Designing a nanobody against UPF0297 protein bpr_I2617

A lysine in one of its helices is the landmark of the site on this bacterial target, UPF0297 protein bpr_I2617, and the starting nanobody's CDR2 loop gathers around it. Every structure and binding effect here is computed rather than observed.

Target: MADQDLGNTQYFKVEVEPETGVKKVLSVVYDALLEKGYNPVNQIVGYIMSGDPTYITSHQGARSLIMKVERDELVEEMLTEYIKSNDWARK

Starting nanobody: QVQLQESGGGLVQAGGSLRLSCAVSGITVSEAVMYWYRQAPGKQRELVAIILDERFRDYADSAKGRFTISRDNTKNTVYLQMDNLKPEDTAVYYCNAYLFLRSYWGQGTQVTVSS

The predicted pose of the binder on its target:
């Protein structure tokens, strides 16, 4: 059951949604690229725009993991997090 | 303190099976990316299997169809079921946990497959 805030009649646990598998995949990919000396943003963007998995190192299983995510899922995850971090949904 | 303790290794005849366990304390396995690696004498350590969750599970080509990685979140334990073992599978097997920016390793368990 998702948590609700405490100040709005009913309170739930703060954590409404567990960290997604896509987010965990991205963290592995980011670190693997950094360890191999790449700019992770450049490489991840290159993969998303081209579909060419060789942008992503095989180190730490990164290529295998990212290839299990559809590219639009990657974009959706990133945009969702960007929207949350910029608080666009508050009104 | 984070600790990973492998067990279940041993000597087995070719064609046999073993189940390795990795008991984890100090972190929650469901929050980590869990790996099995192996290292045969004179060879580089190589990735064998990955589990993040049911969707994100994969294997090295040498392990596909024979090995199965799984986890039991209630016991905070990861497993490697190894079937149809071959002499080439002889190695020290290591459990590895990756949790954002940090990697944790077990001490390893020896698997020896005799022909």
């Amino acid at each position: 059951m998702a948590d609700q805030d405490l100040g709005n009649t009913q309170y739930f646990k703060v954590e409404v949604e567990p960290e997604t598998g896509v987010k965990k995949v991205l963290s592995v990919v980011y670190d693997a690229l950094l360890e191999k000396g790449y700019n992770p943003v450049n490489q991840i963007v290159g993969y998303i725009m081209s579909g060419d998995p060789t942008y992503i190192t095989s180190h730490q299983g990164a290529r295998s993991l990212i290839m299990k995510v559809e590219r639009d899922e990657l974009v959706e995850e990133m945009l969702t997090e960007y929207i949350k971090s910029n608080d666009w949904a508050r009104k | 303190q984070v600790q990973l303790q492998e067990s279940g290794g041993g000597l087995v005849q070719a064609g046999g099976s073993l189940r390795l366990s990795c008991a984890v304390s100090g972190i929650t396995v469901s929050e980590a990316v869990m790996y099995w690696y192996r290292q045969a004498p004179g060879k580089q350590r190589e990735l064998v299997a990955i589990i993040l969750d049911e969707r994100f599970r994969d294997y090295a080509d040498s392990a596909k169809g024979r090995f199965t990685i799984s986890r039991d979140n209630t016991k905070n334990t990861v497993y490697l079921q190894m079937d149809n073992l071959k002499p080439e599978d002889t190695a020290v097997y290591y459990c590895n946990a990756y949790l954002f920016l940090r990697s944790y390793w077990g001490q390893g368990t020896q698997v020896t497959v005799s022909s």

Residues are numbered sequentially along each chain, not by an antibody scheme. The lysine is target K68, and the site also takes in the target's helical stretch from G21 to E35 and its loop at Q60. Each trial mutates the incumbent, the best nanobody so far, and is compared with it.

Trial 1. Q: Is the R57I variant predicted to be a poorer binder than the starting design? A: No, a better one, and it becomes the incumbent. This CDR2 position hydrogen-bonds to target K68 through its backbone, which isoleucine preserves. Nanobody Y98 gains a bond to the backbone of target S27, but the benefit has no clear local explanation.

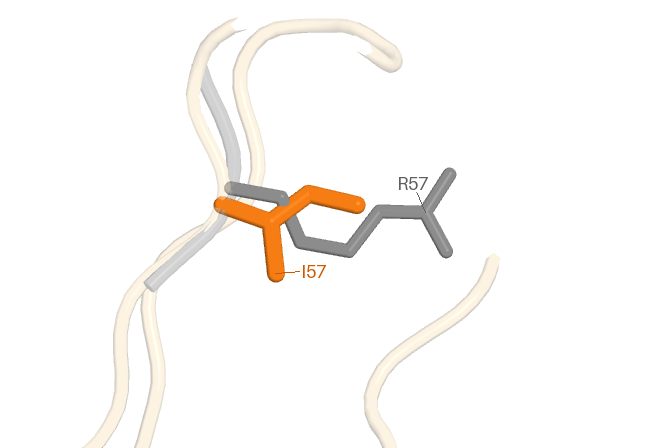
R57I, with no target residue near enough to draw; close-ups show old side chains gray, new ones orange and target residues blue. The close-ups each come from a single predicted structure, whose polar contacts are dashed; the discussion ignores those that don't recur across predictions.

Trial 2. Q: Is the variant with Y35E, I50S, R55S and D58W modelled as worse at binding? A: Yes, far worse, with no reliable placement on the target. The original residues meet target Q60, G61, S64, L65, K68 and E73, so much of the interface changes at once and no single mutation can be blamed.

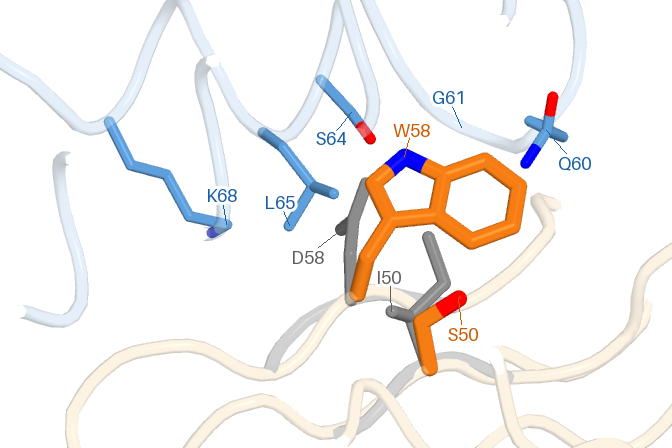
D58W and I50S overlaid on the earlier pose, near target Q60, G61, S64, L65 and K68.

Trial 3. Q: What is the computed verdict on L52A, D53N, I57R and Y98F together: help, hindrance or neither? A: A large hindrance, leaving the pose uncertain. In the incumbent, L52 rests against target K24, D53 grazes G21, I57 bonds to K68, and Y98 covers S27, V28 and D31. The mutations' separate effects cannot be read here.

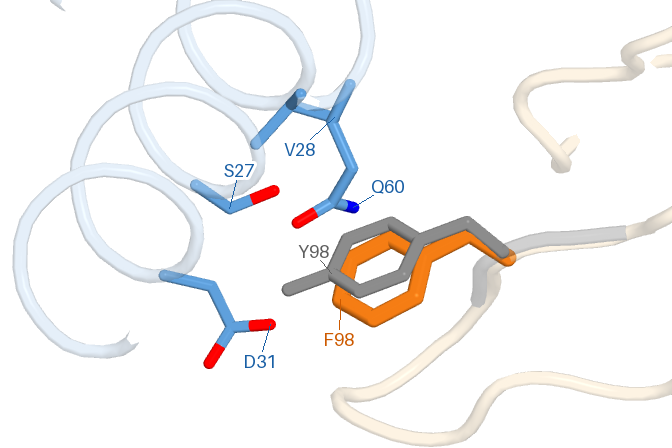
Y98F overlaid on the earlier pose, near target S27, V28, D31 and Q60.

Trial 4. Q: Is the L52F variant expected to be a poorer binder than the incumbent? A: Yes, poorer, and its pose is in doubt. This CDR2 leucine lies against target K24. Phenylalanine is also hydrophobic, but its wide, rigid ring may not fit the space.

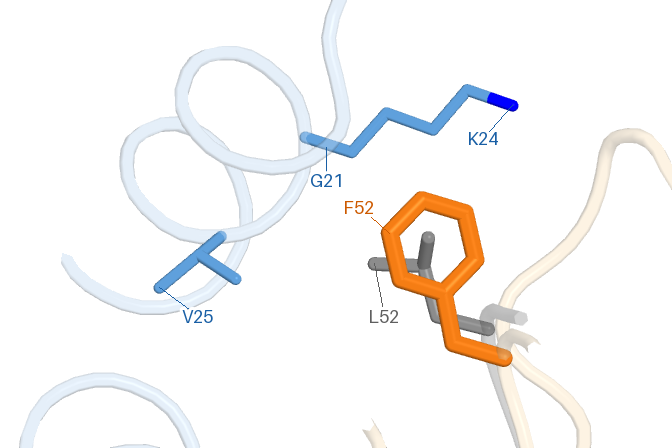
L52F beside target G21, K24 and V25.

Trial 5. Q: Is the F100N variant worse at binding in the prediction? A: No, they're comparable, and the incumbent stays. Neither residue at this CDR3 position keeps a steady hold on the target, which probably explains why so different a side chain is tolerated.

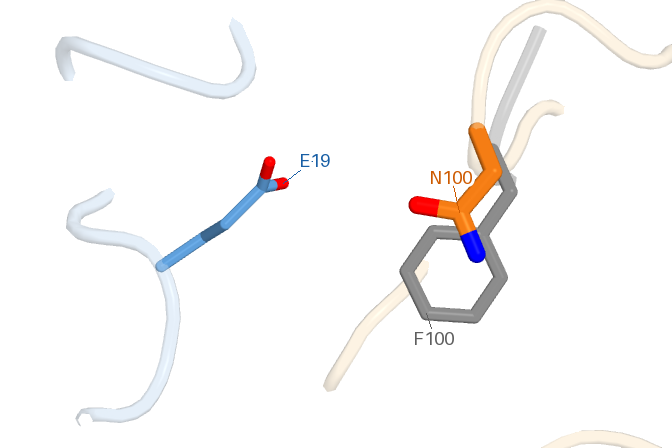
F100N near target E19.

Trial 6. Q: Is L52R a predicted help, a hindrance or neither? A: A large hindrance, with no dependable pose. Arginine brings length and positive charge to where leucine meets target K24, itself positive, so crowding and repulsion are both plausible.

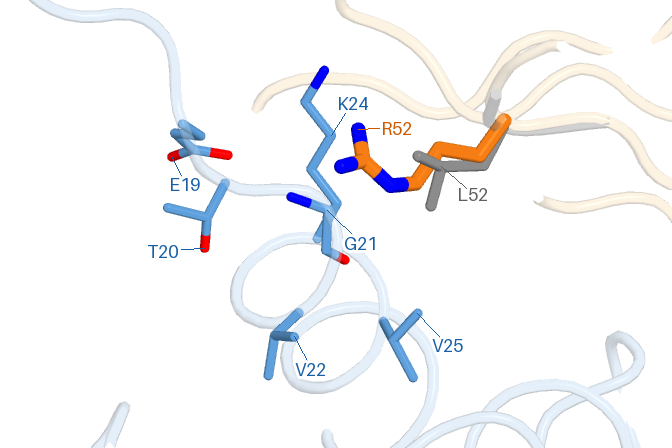
L52R overlaid on the earlier pose, near target G21, K24 and V25.

Trial 7. Q: Is Y98F alone modelled as a poorer binder? A: No, a better one, and it is carried forward. This CDR3 ring loses its hydroxyl and its bond to the backbone of target S27, but still covers S27, V28 and D31. Nanobody L47 now reaches target Q60, and L101 reaches target S27. The ring's fit seems to matter more than the bond.

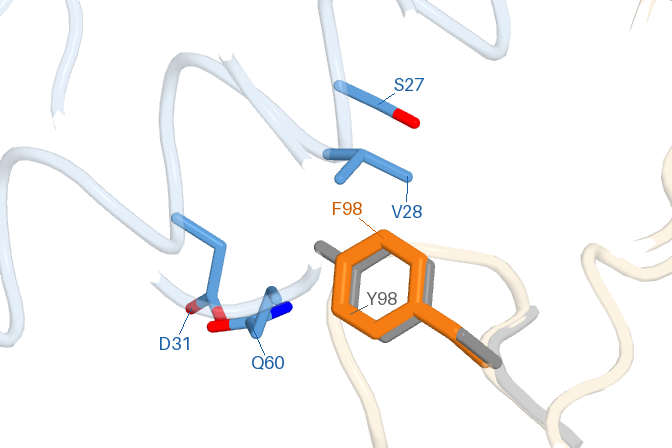
Y98F beside target S27, V28, D31 and Q60.

Trial 8. Q: Is the L101A variant computed to be worse at binding? A: Yes, worse. The CDR3 leucine leans on target S27, whereas alanine only brushes target D31, and nanobody L47 leaves target Q60. With the loop otherwise unchanged, nothing appears to replace the lost surface.

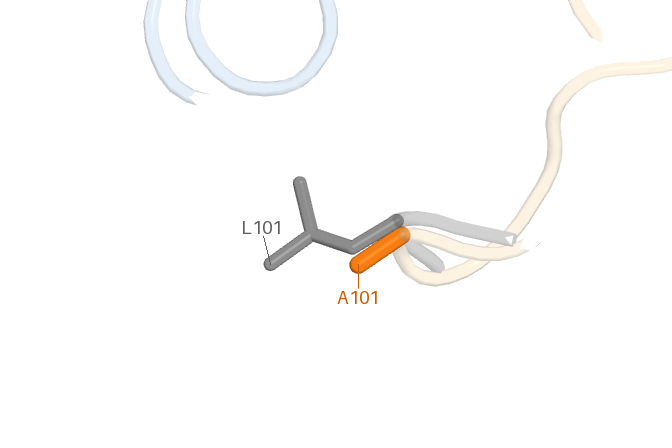
L101A, with the old binder overlaid on the new pose and no target residue near enough to draw.

Trial 9. Q: What is the predicted verdict on the nanobody's E31D? A: A hindrance. This CDR1 glutamate bonds to target K24 through its backbone, while the shorter aspartate hardly meets it. Nanobody L47 again leaves target Q60. Since the lost bond is a backbone one, the loop may have shifted.

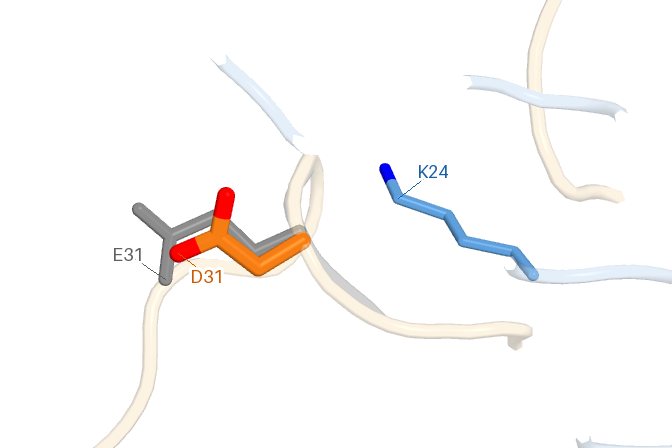
E31D beside target K24.

Trial 10. Q: Is the F56Y variant expected to be a poorer binder? A: Yes, much poorer. This CDR2 phenylalanine nestles among target G21, V25, K68 and V69. Tyrosine loses V25, while nanobody R55 loses its bond to the target K68 backbone and L47 leaves target Q60. A hydroxyl probably suits this largely nonpolar pocket badly.

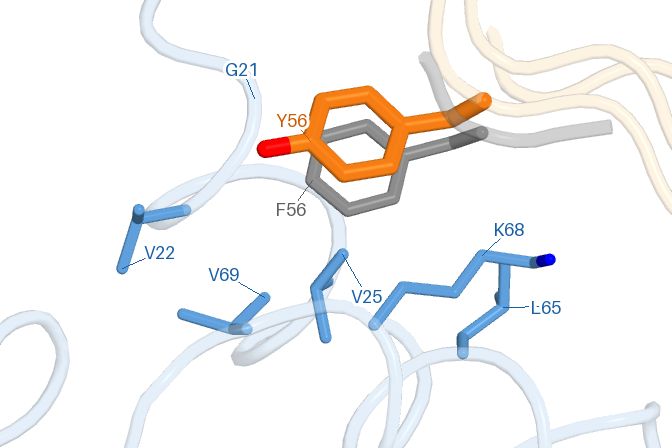
F56Y among target G21, V25, L65, K68 and V69.

Trial 11. Q: Is the R55G variant modelled as worse at binding? A: Yes, far worse, and it cannot be placed with confidence. The CDR2 arginine bonds to the backbone of target K68 and forms a salt bridge with target E73. Glycine has no side chain to offer, so an anchor is probably lost.

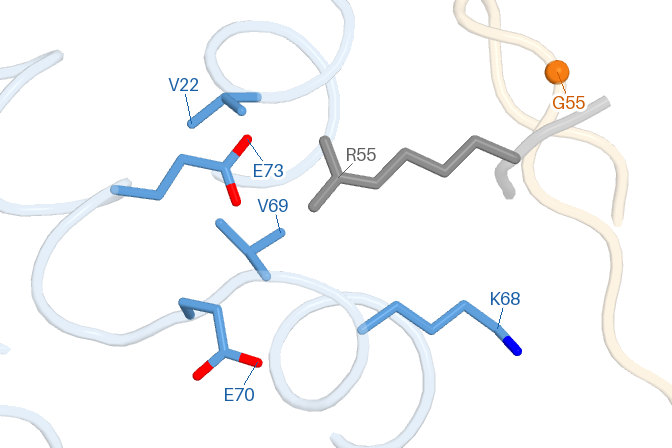
R55G overlaid on the earlier pose, near target K68, V69, E70 and E73.

Trial 12. Q: Does L52Q help, hinder or do neither in the prediction? A: It hinders greatly, and no trustworthy pose emerges. Glutamine is uncharged and near leucine's size, but polar. Together with the phenylalanine and arginine results, this suggests that the spot beside target K24 favors a compact hydrophobic side chain.

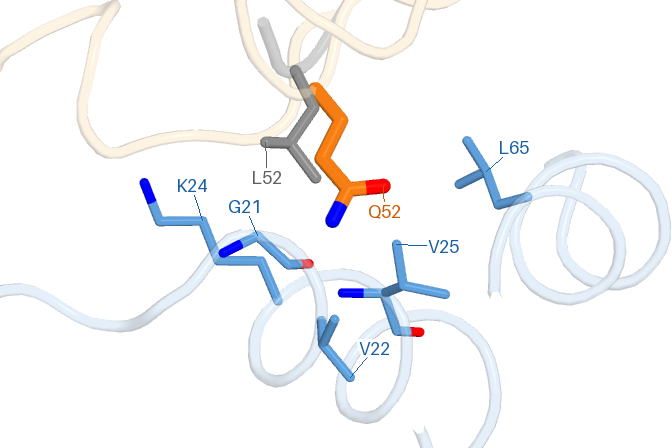
L52Q overlaid on the earlier pose, near target G21, K24, V25 and L65.

Trial 13. Q: Is the Y35F variant predicted to be a poorer binder? A: Yes, much poorer, with an unsettled pose. This CDR1 tyrosine lies against target Q60 and hydrogen-bonds to its backbone. Only the hydroxyl is removed, so that bond is likely important, unlike the one given up at position 98.

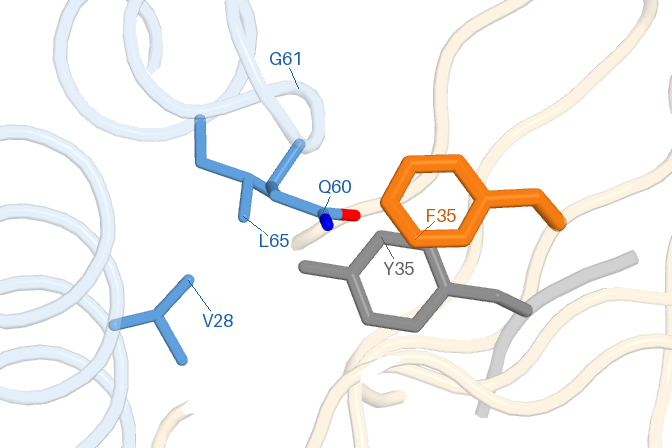
Y35F near target V28, Q60, G61 and L65.

Trial 14. Q: Is the variant with S30D, V33R, D58L and L101G computed to be worse at binding? A: Yes, worse. D30 keeps the backbone bond to target K24. R33 still touches target V28, adding bonds to S27 and a salt bridge with D31. L58 trades a bond to target S64 and contact with K68 for nonpolar contact with G61, S64 and L65. G101 lets go of target S27, and nanobody Y35 loses target Q60. The gains apparently fail to offset the losses.

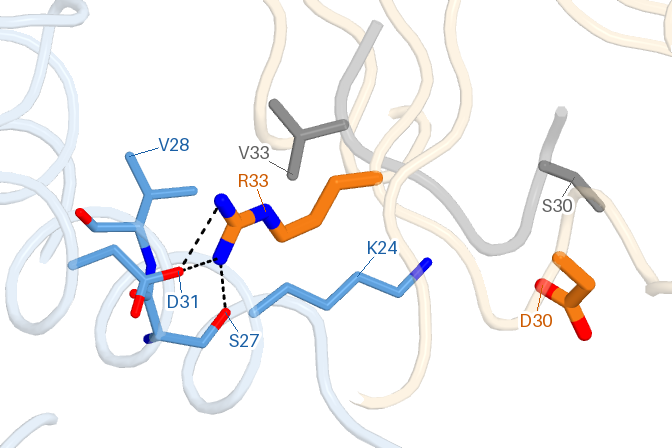
V33R and S30D near target K24, S27, V28 and D31.

Trial 15. Q: What is the modelled verdict on E31D, L99G, F100N and L101A together? A: A large help, giving a new incumbent. Nanobody D31 swaps a backbone bond for a salt bridge with target K24. G99 edges up to the target helix, the N100 backbone bonds to target S27 and D31, and the A101 backbone also bonds to target D31. Framework Y37 engages target Q60 as L47 leaves it. Singly, E31D and L101A hurt and F100N made no difference. Glycine may let CDR3 reshape, but L99G is not tested alone, so the credit belongs to the combination.

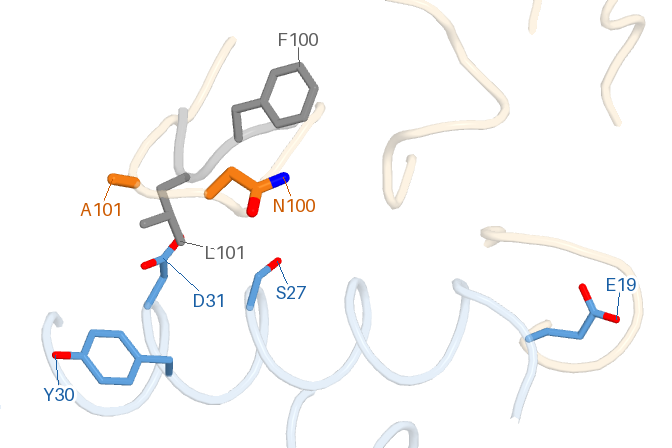
L101A and F100N near target E19, S27, Y30 and D31.

Trial 16. Q: Is the F98R variant expected to be a poorer binder? A: Yes, much poorer. The phenylalanine now spans target V28, D31, A32, E35 and Q60. Arginine keeps Q60 and forms a salt bridge with E35, but abandons the rest, and nanobody D31 loses its bridge to target K24. Charge pairing seems a poor substitute for the broad ring.

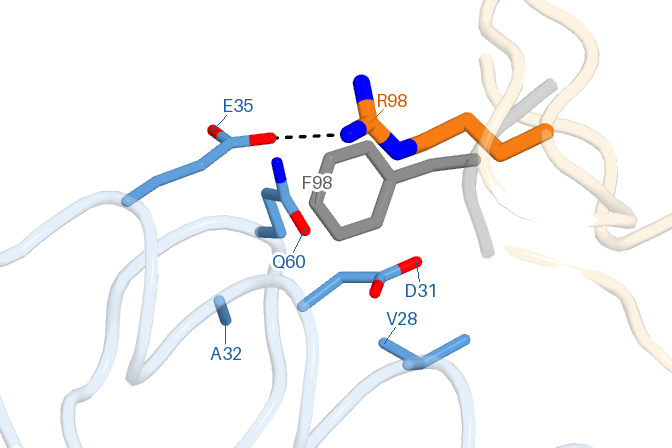
F98R among target V28, D31, A32, E35 and Q60.

Trial 17. Q: Is the F56I variant predicted to be worse at binding? A: Yes, far worse. Phenylalanine reaches target G21, V25, L65, K68 and V69, whereas isoleucine keeps only K68. Neighboring R55 loses its hold on target K68 and E73. Being hydrophobic is apparently not enough without the ring's reach.

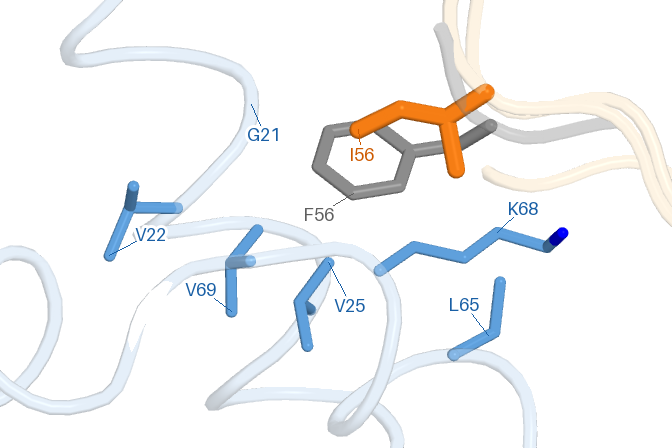
F56I among target G21, V25, L65, K68 and V69.

Trial 18. Q: Are V29I, D31E, F98Y and R102E together a computed help, a hindrance or neither? A: A large hindrance. E31 gives up the salt bridge to target K24, and Y98 bonds to target D31 but loses A32, E35 and Q60. Positions 29 and 102 have little or no target contact either way. The two reversions are plausible causes, though neither is isolated here.

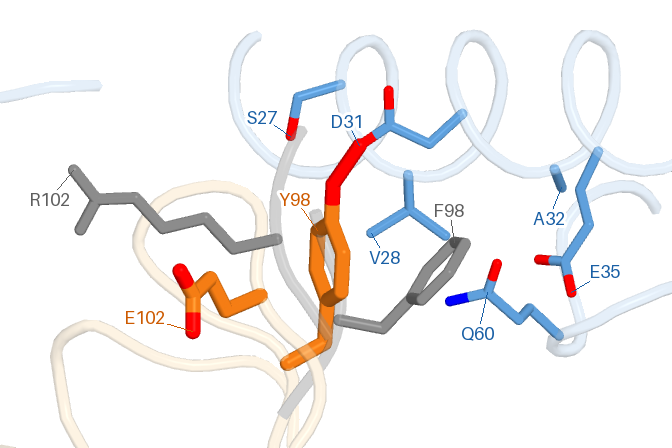
F98Y and R102E near target S27, V28, D31, A32, E35 and Q60.

Trial 19. Q: Is the R55N variant modelled as a poorer binder? A: Yes, much poorer. Shorter and uncharged, asparagine holds neither target K68 nor E73. Farther off, nanobody D31 loses its bridge to target K24 and Y37 leaves target Q60. As with glycine, losing arginine seems to unsettle the wider interface.

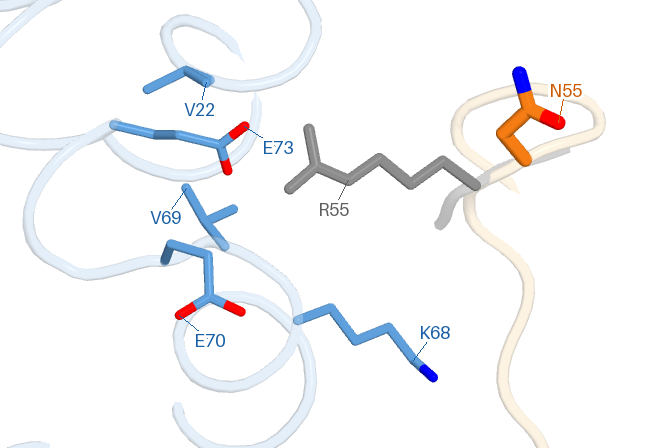
R55N near target K68, V69, E70 and E73.

The best design overall comes from trial 15 and carries E31D, R57I, Y98F, L99G, F100N and L101A. It is predicted to bind far better than the start, with a confidently modelled interface.

Final nanobody: QVQLQESGGGLVQAGGSLRLSCAVSGITVSDAVMYWYRQAPGKQRELVAIILDERFIDYADSAKGRFTISRDNTKNTVYLQMDNLKPEDTAVYYCNAFGNARSYWGQGTQVTVSS

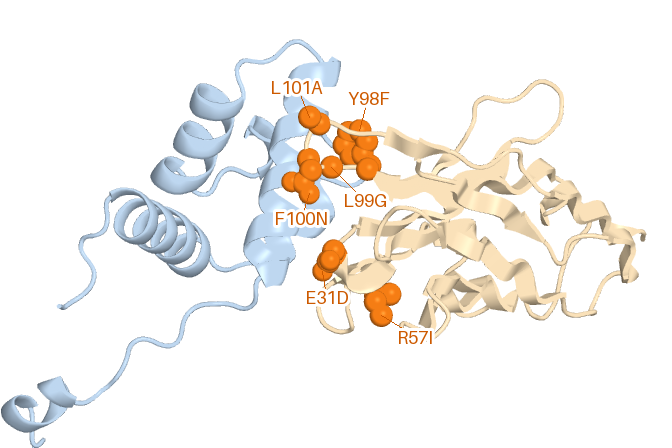
The final complex, with the target pale blue, the nanobody pale orange and side chains that differ from the start as orange spheres.

What does this target want from a binder? The predictions favor a CDR2 with arginine at 55 for target K68 and E73, phenylalanine at 56 for the pocket by target V25, L65 and V69, and leucine at 52 against target G21 and K24. Isoleucine beats arginine at 57, where the contact is through the backbone. They also favor tyrosine at 35 for the target Q60 backbone, and phenylalanine at 98 across the helix from target V28 to E35. Nanobody D31, G99, N100 and A101 are favored as a set, supplying a salt bridge to target K24 and backbone bonds to target S27 and D31.

The predictions argue against polar or bulkier residues at 52, a shorter, uncharged residue at 55, a hydroxyl on the rings at 56 and 98, and removing the hydroxyl at 35. They also disfavor giving up aromatic coverage, even for a new salt bridge.